The binder covers a mixed surface on small ribosomal subunit protein uS19 from Methanobrevibacter smithii: polar helical faces, a loop with exposed backbone, and the edge of a strand. The binder is a nanobody with three variable loops, CDR1 to CDR3, numbered sequentially rather than by an antibody scheme. Every structure and binding effect here is computed, and none is measured.

Target sequence: MARKIFKYKGYTLEELQDMSLEEVMELFPARQRRSLKRGFLPRQQIVLDKMRKLNKEGSKDGRPVVIRTHCRDMIVLPEMVGTTFGIYNGQNFVEVTIEPEMIGCYFGEFAPTRQKVQHGDPGMGATRSSMFVPLK

Starting nanobody: QVQLQESGGGLVQAGGSLRLSCAASGYTFSSNRIAWYRQAPGKEREFVAAIINIFYTNYADSVKGRFTISRDNAKNTVYLQMNSLKPEDTAVYYCAAYIAINGRLRDYWGQGTQVTVSS

The two are predicted to dock like this:
């Protein structure tokens, strides 16, 4: 049975992947859009270049290459869906396979730093989207 | 639970074509790297083809130009189109999914489908 089709601002994943970066960034939140319009920082460009090279080369045994990075401010692009990154959280590299629902988010959102116990004060308890992988 | 089911295998004469399917249940493939492997009798399992997304596909040299991997997200299915089949392509074909769960990459395998190419 087909599941509900992912949509971002009315576009399917396939449609997003057919867009240029300039077209895609216009759909992103204002902060991400403005950052991308200035161009990638060198550290962000390194992540993108490494991904493109390694995904194009593949591996001899067919297993995915995990791309480790400290670049927590990298923005998830449609081209990255299906790639596995190791995102640094201050202590470890958290392995994350990019899902369509992550597009437009920052890498750091998926590799949280060590959490402290939250107090019961008002305003605490907000979380990222429901994109966490289920336990099992 | 992630489960994979291959189908489309069978007997075909050399030069013929087959299309294998890998369907998933318990998970949506749209974001997963899917790979095909094959194992001939008395040989080790070998890599055949992989798809990450429309930008990134990889093929073993022995099948490059003859096999095409593709994905239909609406059907939650990955395909392996096998053209110009040779007796050397005879094997059990497996699909595998690689998914990071709880911060670690894990692999899931189907049970396999037999492809037999007669000369």
């Amino acid at each position: 049975m087909a599941r509900k089709i992912f949509k971002y601002k009315g576009y399917t994943l396939e449609e997003l992947q057919d867009m240029s970066l300039e077209e895609v960034m216009e759909l992103f939140p204002a902060r991400q859009r403005r950052s991308l319009k200035r161009g990638f920082l060198p550290r962000q460009q390194i992540v993108l270049d490494k991904m493109r090279k390694l995904n194009k080369e593949g591996s001899k045994d067919g297993r995915p290459v995990v791309i480790r990075t400290h670049c927590r401010d990298m923005i998830v692009l449609p081209e990255m869906v299906g790639t596995t990154f190791g995102i640094y959280n201050g202590q470890n590299f958290v392995e994350v396979t990019i899902e369509p629902e992550m597009i437009g988010c920052y890498f750091g959102e998926f590799a949280p730093t060590r959490q402290k116990v939250q107090h019961g004060d008002p305003g605490m308890g907000a979380t990222r989207s429901s994109m966490f992988v289920p336990l099992k | 639970q992630v489960q994979l089911q291959e189908s489309g295998g069978g007997l075909v004469q050399a030069g013929g074509s087959l299309r294998l399917s890998c369907a998933a249940s318990g998970y949506t493939f749209s974001s997963n790297r899917i790979a095909w492997y094959r194992q001939a009798p008395g040989k080790e399992r070998e890599f055949v083809a992989a798809i990450i997304n429309i930008f990134y596909t990889n093929y073993a040299d022995s099948v490059k130009g003859r096999f095409t991997i593709s994905r239909d997200n609406a059907k939650n299915t990955v395909y392996l189109q096998m053209n110009s089949l040779k007796p050397e392509d005879t094997a059990v074909y497996y699909c595998a999914a690689y998914i990071a769960i709880n911060g670690r990459l894990r692999d899931y395998w189907g049970q396999g489908t037999q492809v037999t190419v007669s000369s």

Each trial changes the working design, meaning the best nanobody so far.

Problem: Binder S31 touches target P100, R33 holds target G62 and P64, I52 meets target N55 and G82, and T28 has no steady partner. Does T28N/S31A/R33Y/I52T damage binding?

Solution: It does; predicted binding suffers. Y33 keeps the loop contacts and N28 reaches target R3, but A31 and T52 only graze the surface. Lost packing may be responsible.

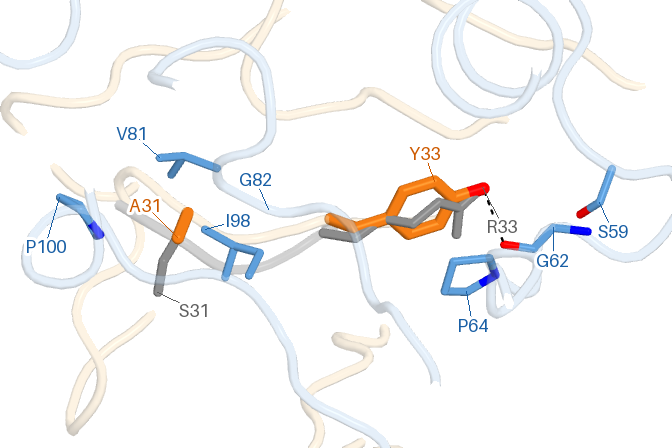
S31A and R33Y near target G62, P64 and P100, with old side chains gray, new ones orange and target residues blue. The close-ups each come from a single predicted structure, whose polar contacts are dashed; the text counts only contacts that most of the models share.

Problem: Binder R33 and N58 hydrogen-bond to target backbone, A35 grazes target G62, and I101 has no steady contact. How does R33I/A35Y/N58L/I101E fare against the working design?

Solution: It fares far worse in prediction, with no reliable placement. Replacing two hydrogen-bonding side chains with hydrocarbons is a plausible cause.

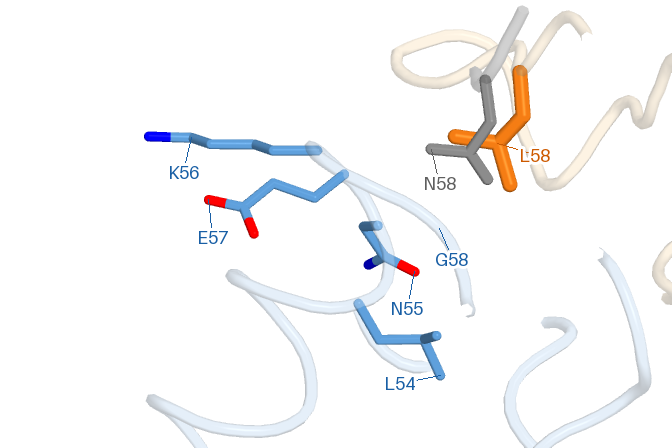
N58L beside target N55, K56 and G58.

Problem: Binder R104 only brushes target E95. Is R104N a gain or a loss?

Solution: Seemingly neither; the prediction is a wash, and R104 stays. N104 is equally peripheral, suggesting that this charge matters little.

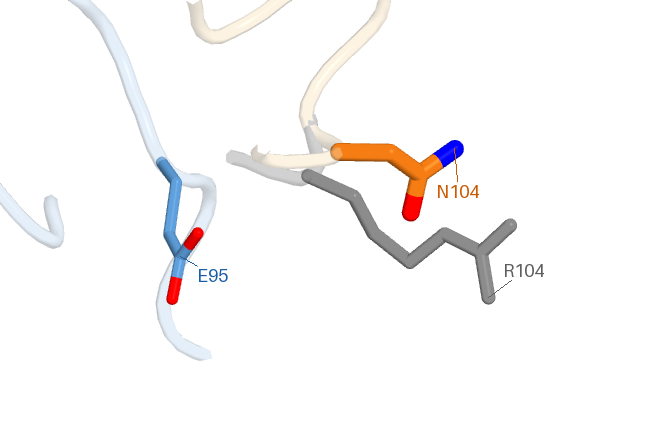
R104N beside target E95.

Problem: Binder F55 lies against target Q17 and E79, and Y56 against target M51, R52, N55 and E79. S30 grazes target P100, and G103 bonds to target E95. Does S30W/F55N/Y56K/G103I harm binding?

Solution: It does; predicted binding suffers greatly. The nanobody shifts, and W30 finds target I5 and F6, while I103 keeps the backbone bond. Losing both CDR2 rings probably outweighs the new packing.

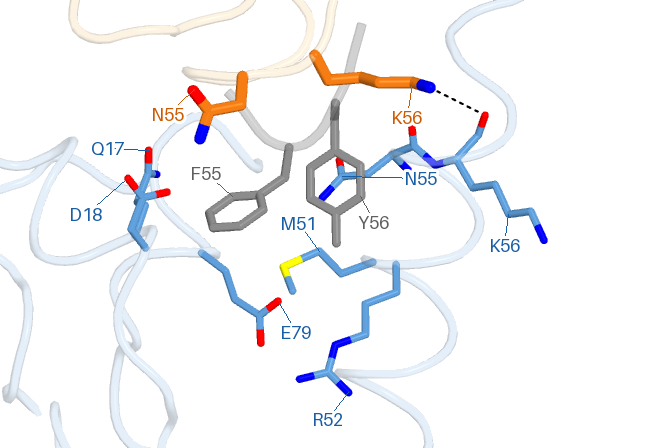
Y56K and F55N near target Q17, N55 and E79.

Problem: Binder S31 touches target P100, R33 bonds to target G62, N53 bonds to the backbone of target E79 and V81, and A100 lies along target E95 to T97. How does S31T/R33Q/N53I/A100L fare?

Solution: Far worse, by prediction. T31 gains hydrogen bonds and Q33 keeps its own, but the binder shifts and L100 loses target T97. Isoleucine cannot replace the side-chain bonds of N53, which may contribute.

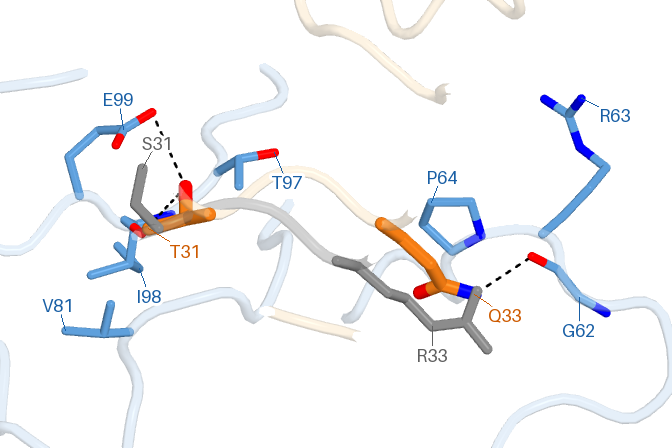
S31T and R33Q near target G62, P64 and E99.

Problem: Binder S31 touches target P100, F55 meets target Q17 and E79, and N53 and N58 bond to target backbone. Is S31Y/N53M/F55N/N58E a gain or a loss?

Solution: A predicted wash, so it is set aside. In a shifted pose, Y31 and M53 rest on target V81 and E58 bonds to target S59, perhaps offsetting the lost contacts.

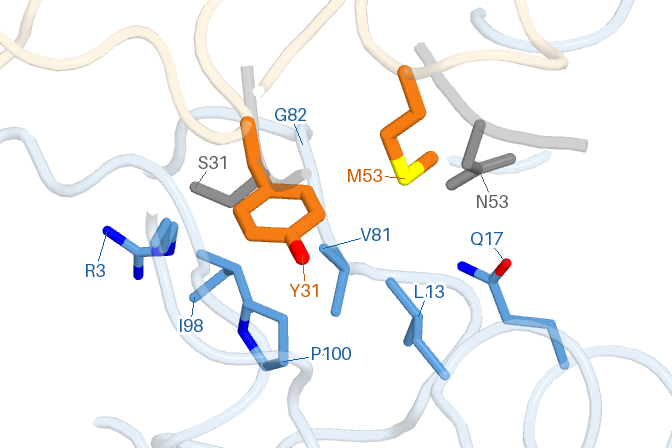
S31Y and N53M near target L13, V81 and P100.

Problem: Binder N58 bonds to the backbone of target N55 and K56. Does N58T damage binding?

Solution: It doesn't; predicted binding is stable, and N58 stays. T58 only skims that stretch, so those bonds seem dispensable, or are offset by new CDR1 contacts.

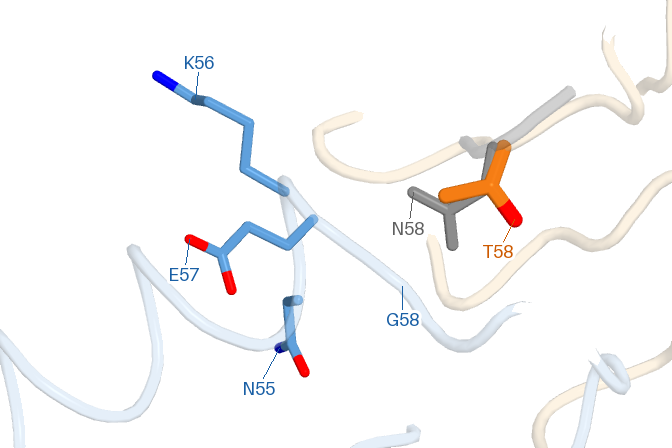
N58T beside target N55 through G58.

Problem: Binder S31 touches target P100 and F55 touches target Q17 and E79, while T28 and N102 lack steady partners. How does T28Q/S31N/F55N/N102V compare?

Solution: It is predicted to fare worse. N31 bonds to target Q17, but binder position 55 loses its packing, and binder R33 and Y37 lose their bonds to target G62. Either loss could matter.

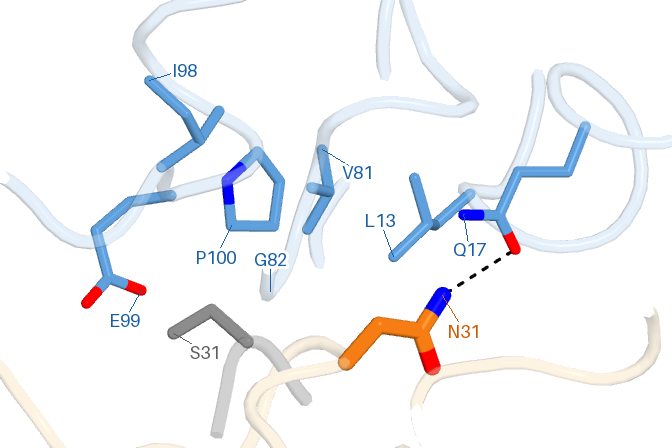
S31N near target L13, Q17 and V81.

Problem: Binder Y27 grazes target E99, R33 and N58 bond to target backbone, and L105 contacts target P64 and E95. Is Y27R/R33E/N58G/L105F a gain or a loss?

Solution: A large predicted loss. The placement is too uncertain to read contacts from, though an acid at position 33 might be repelled by target D61.

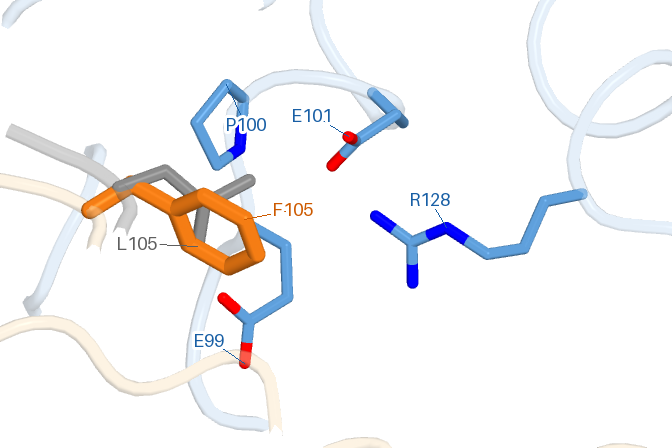
L105F near target E99, P100 and R128, with the old binder laid onto the new pose.

Problem: Binder F55 rests on target Q17 and E79. Does F55L damage binding?

Solution: It doesn't; predicted binding improves, and F55L joins the working design. L55 keeps both partners, while binder N53 gains packing with target Q17 and binder I54 with target E14. A smaller hydrophobic group may let CDR2 settle closer.

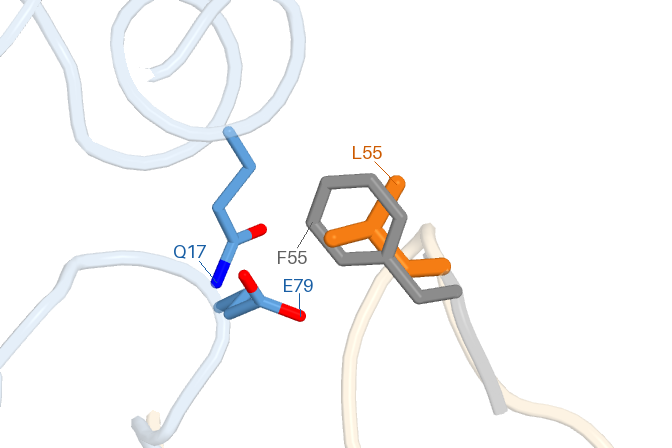
F55L beside target Q17 and E79.

Problem: Binder S31 touches target P100 and I54 touches target E14 and Q17, while T28 and S30 make no steady contact. How does T28N/S30A/S31A/I54P fare?

Solution: About equally in prediction, so it is not kept. P54 largely releases the helix, while A31 bonds through its backbone to target G82, possibly an even trade.

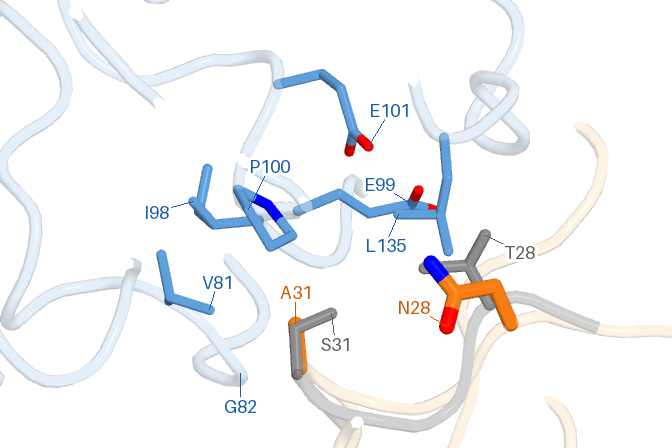
S31A and T28N near target G82, P100 and L135.

Problem: Binder S31 sits against target P100. Is S31A alone a gain or a loss?

Solution: Neither, as modelled, and S31 stays. Alanine keeps the contact, suggesting that the hydroxyl is unnecessary.

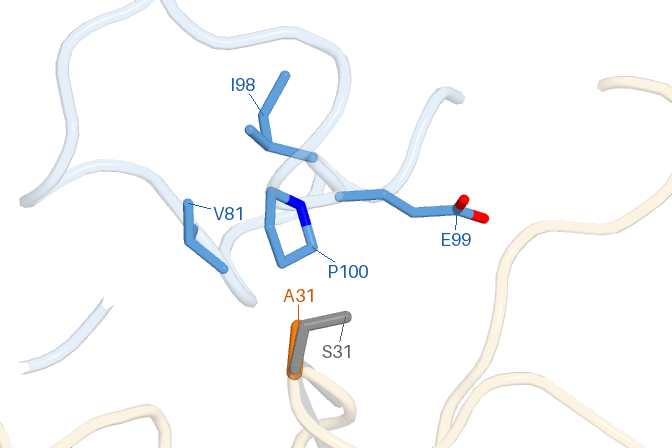
S31A near target V81 and P100.

Problem: Binder I54 leans on target E14 and Q17. Does I54R harm binding?

Solution: It doesn't; predicted binding holds steady, and I54 stays. R54 keeps both contacts and adds a salt bridge to target D18. Such a bridge may barely repay the cost of drawing its charges away from water.

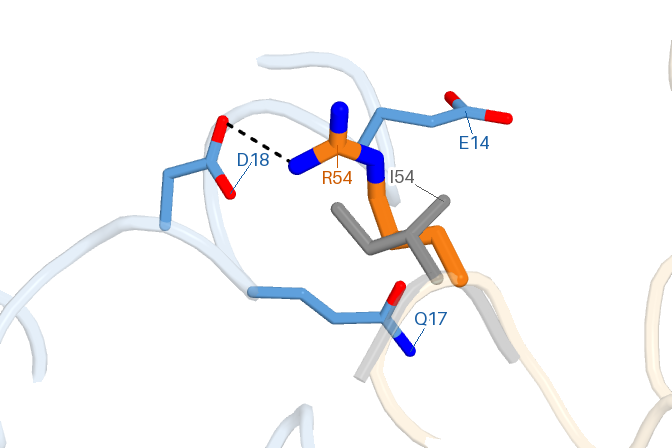
I54R beside target E14, Q17 and D18.

Problem: Binder T28 is free, S31 touches target P100, R33 holds target G62 and P64, and I54 meets target E14 and Q17. How does T28N/S31A/R33Y/I54R fare?

Solution: Slightly better in prediction, and all four changes carry forward. Y33 keeps the hydrogen bond and adds packing against target G62, while R54 pairs with target D18. No single change can be credited. Three also appear in the first trial, which casts suspicion on I52T there, although the backgrounds differ.

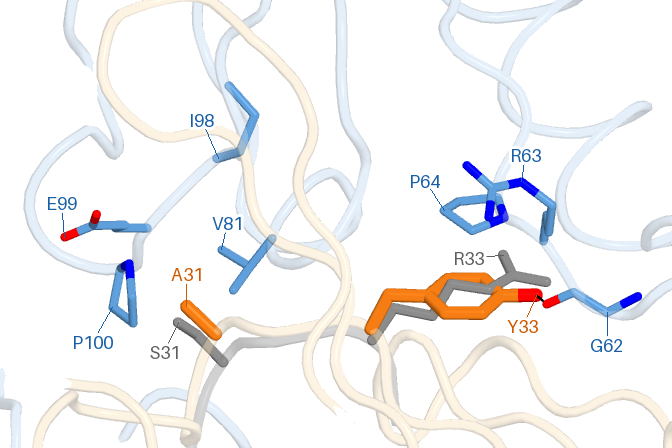
R33Y and S31A near target G62, P64 and P100.

Problem: Binder Y33 holds target G62 and P64, Y56 covers target M51, N55 and K56, N58 bonds to target N55, and R104 brushes target E95. Is Y33L/Y56N/N58Y/R104Y a gain or a loss?

Solution: A predicted loss. Y58 keeps its bond and adds packing, but L33 releases target G62 and N56 hardly reaches the helix. Removing the two existing tyrosines is the likely cost.

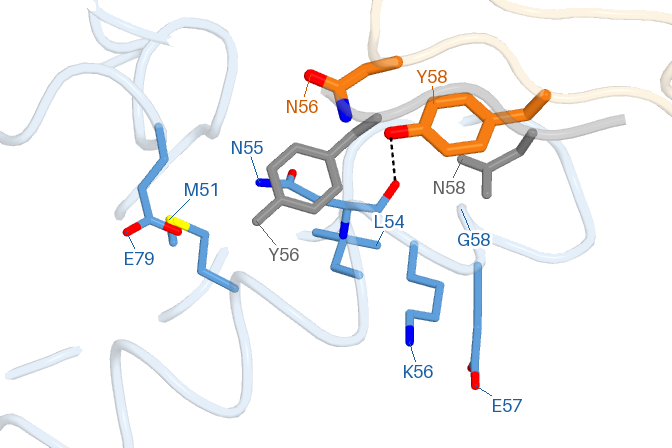
N58Y and Y56N near target M51, N55 and G58.

Problem: Binder Y33 bonds to target G62, N53 to target E79 and V81, and N58 to target N55, while I52 touches target N55 and G82. Does Y33W/I52H/N53Y/N58S damage binding?

Solution: It does; predicted binding suffers badly. The pose moves, with W33 and S58 at target S59 and Y53 at target E14 and Q17. Larger rings may displace the binder, whose R45 now approaches the like-charged target R63.

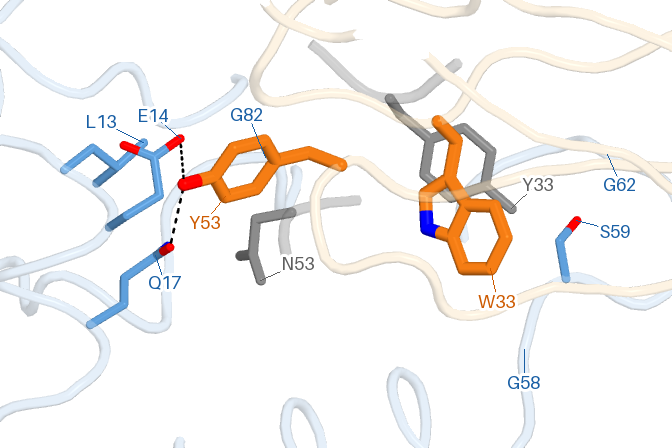
N53Y and Y33W near target E14, Q17 and S59.

Problem: Binder I52 touches target N55 and G82, N32 and I99 graze target T97, and T57 has no steady partner. How does N32L/I52P/T57S/I99V fare?

Solution: It is predicted to fare better and becomes the working design. P52 keeps target N55, V99 settles against target T97, and binder Y27 and N28 gain contacts, though Y33 releases target G62. L32 and S57 touch little. Better loop shapes may be the reason, but the contacts do not settle it.

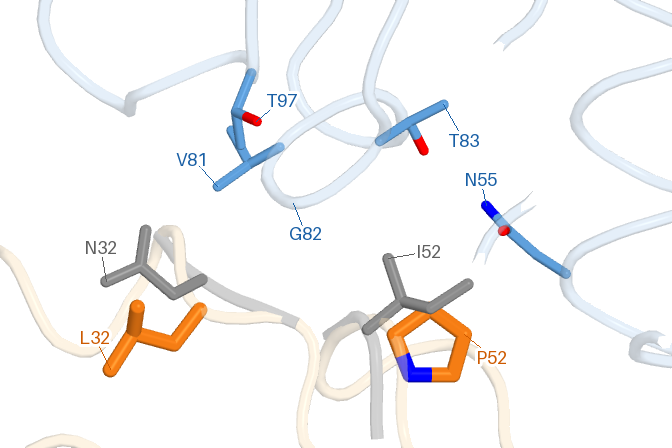
I52P and N32L near target N55, G82 and T97.

The best design overall carries T28N/S31A/N32L/R33Y/I52P/I54R/F55L/T57S/I99V and is predicted to bind far better than the start.

Final nanobody: QVQLQESGGGLVQAGGSLRLSCAASGYNFSALYIAWYRQAPGKEREFVAAIPNRLYSNYADSVKGRFTISRDNAKNTVYLQMNSLKPEDTAVYYCAAYVAINGRLRDYWGQGTQVTVSS

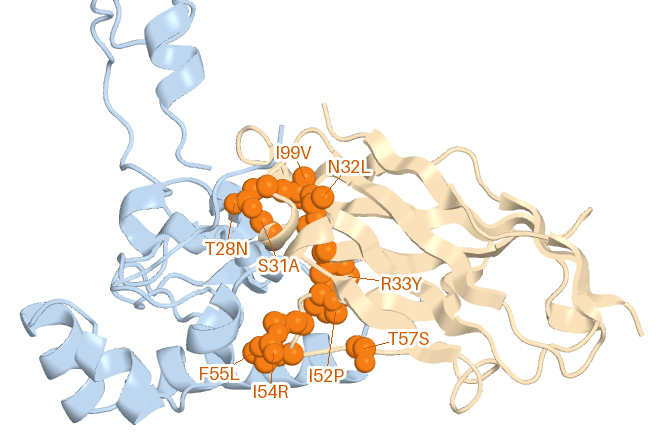
The final complex, with the target pale blue, the binder pale orange and changed side chains as orange spheres.

Against the target's helices, the predictions favor a closely fitted CDR2. Leucine at binder position 55, against target Q17 and E79, is the only change that improves predicted binding alone. Around it, the favored design has P52 and aromatic Y56 on target N55, and small, polar N53 bonding to the backbone of target E79 and V81. Position 54 accepts isoleucine or arginine.

On the target's D61 to P64 loop, the predictions favor aromatic cover from binder Y33, Y37, F47 and Y98, with binder D107 pairing with target R63. Along the strand, binder A100, G103 and L105 supply backbone hydrogen bonds to target E95 and T97. Binder positions 31, 58 and 104 tolerate the single changes tried.

The predictions discourage combinations that remove the ring at 56, put aliphatic or acidic residues at 33, or crowd 33, 52 and 53 with larger rings. These warnings come from grouped changes, so they apply less surely to each position alone.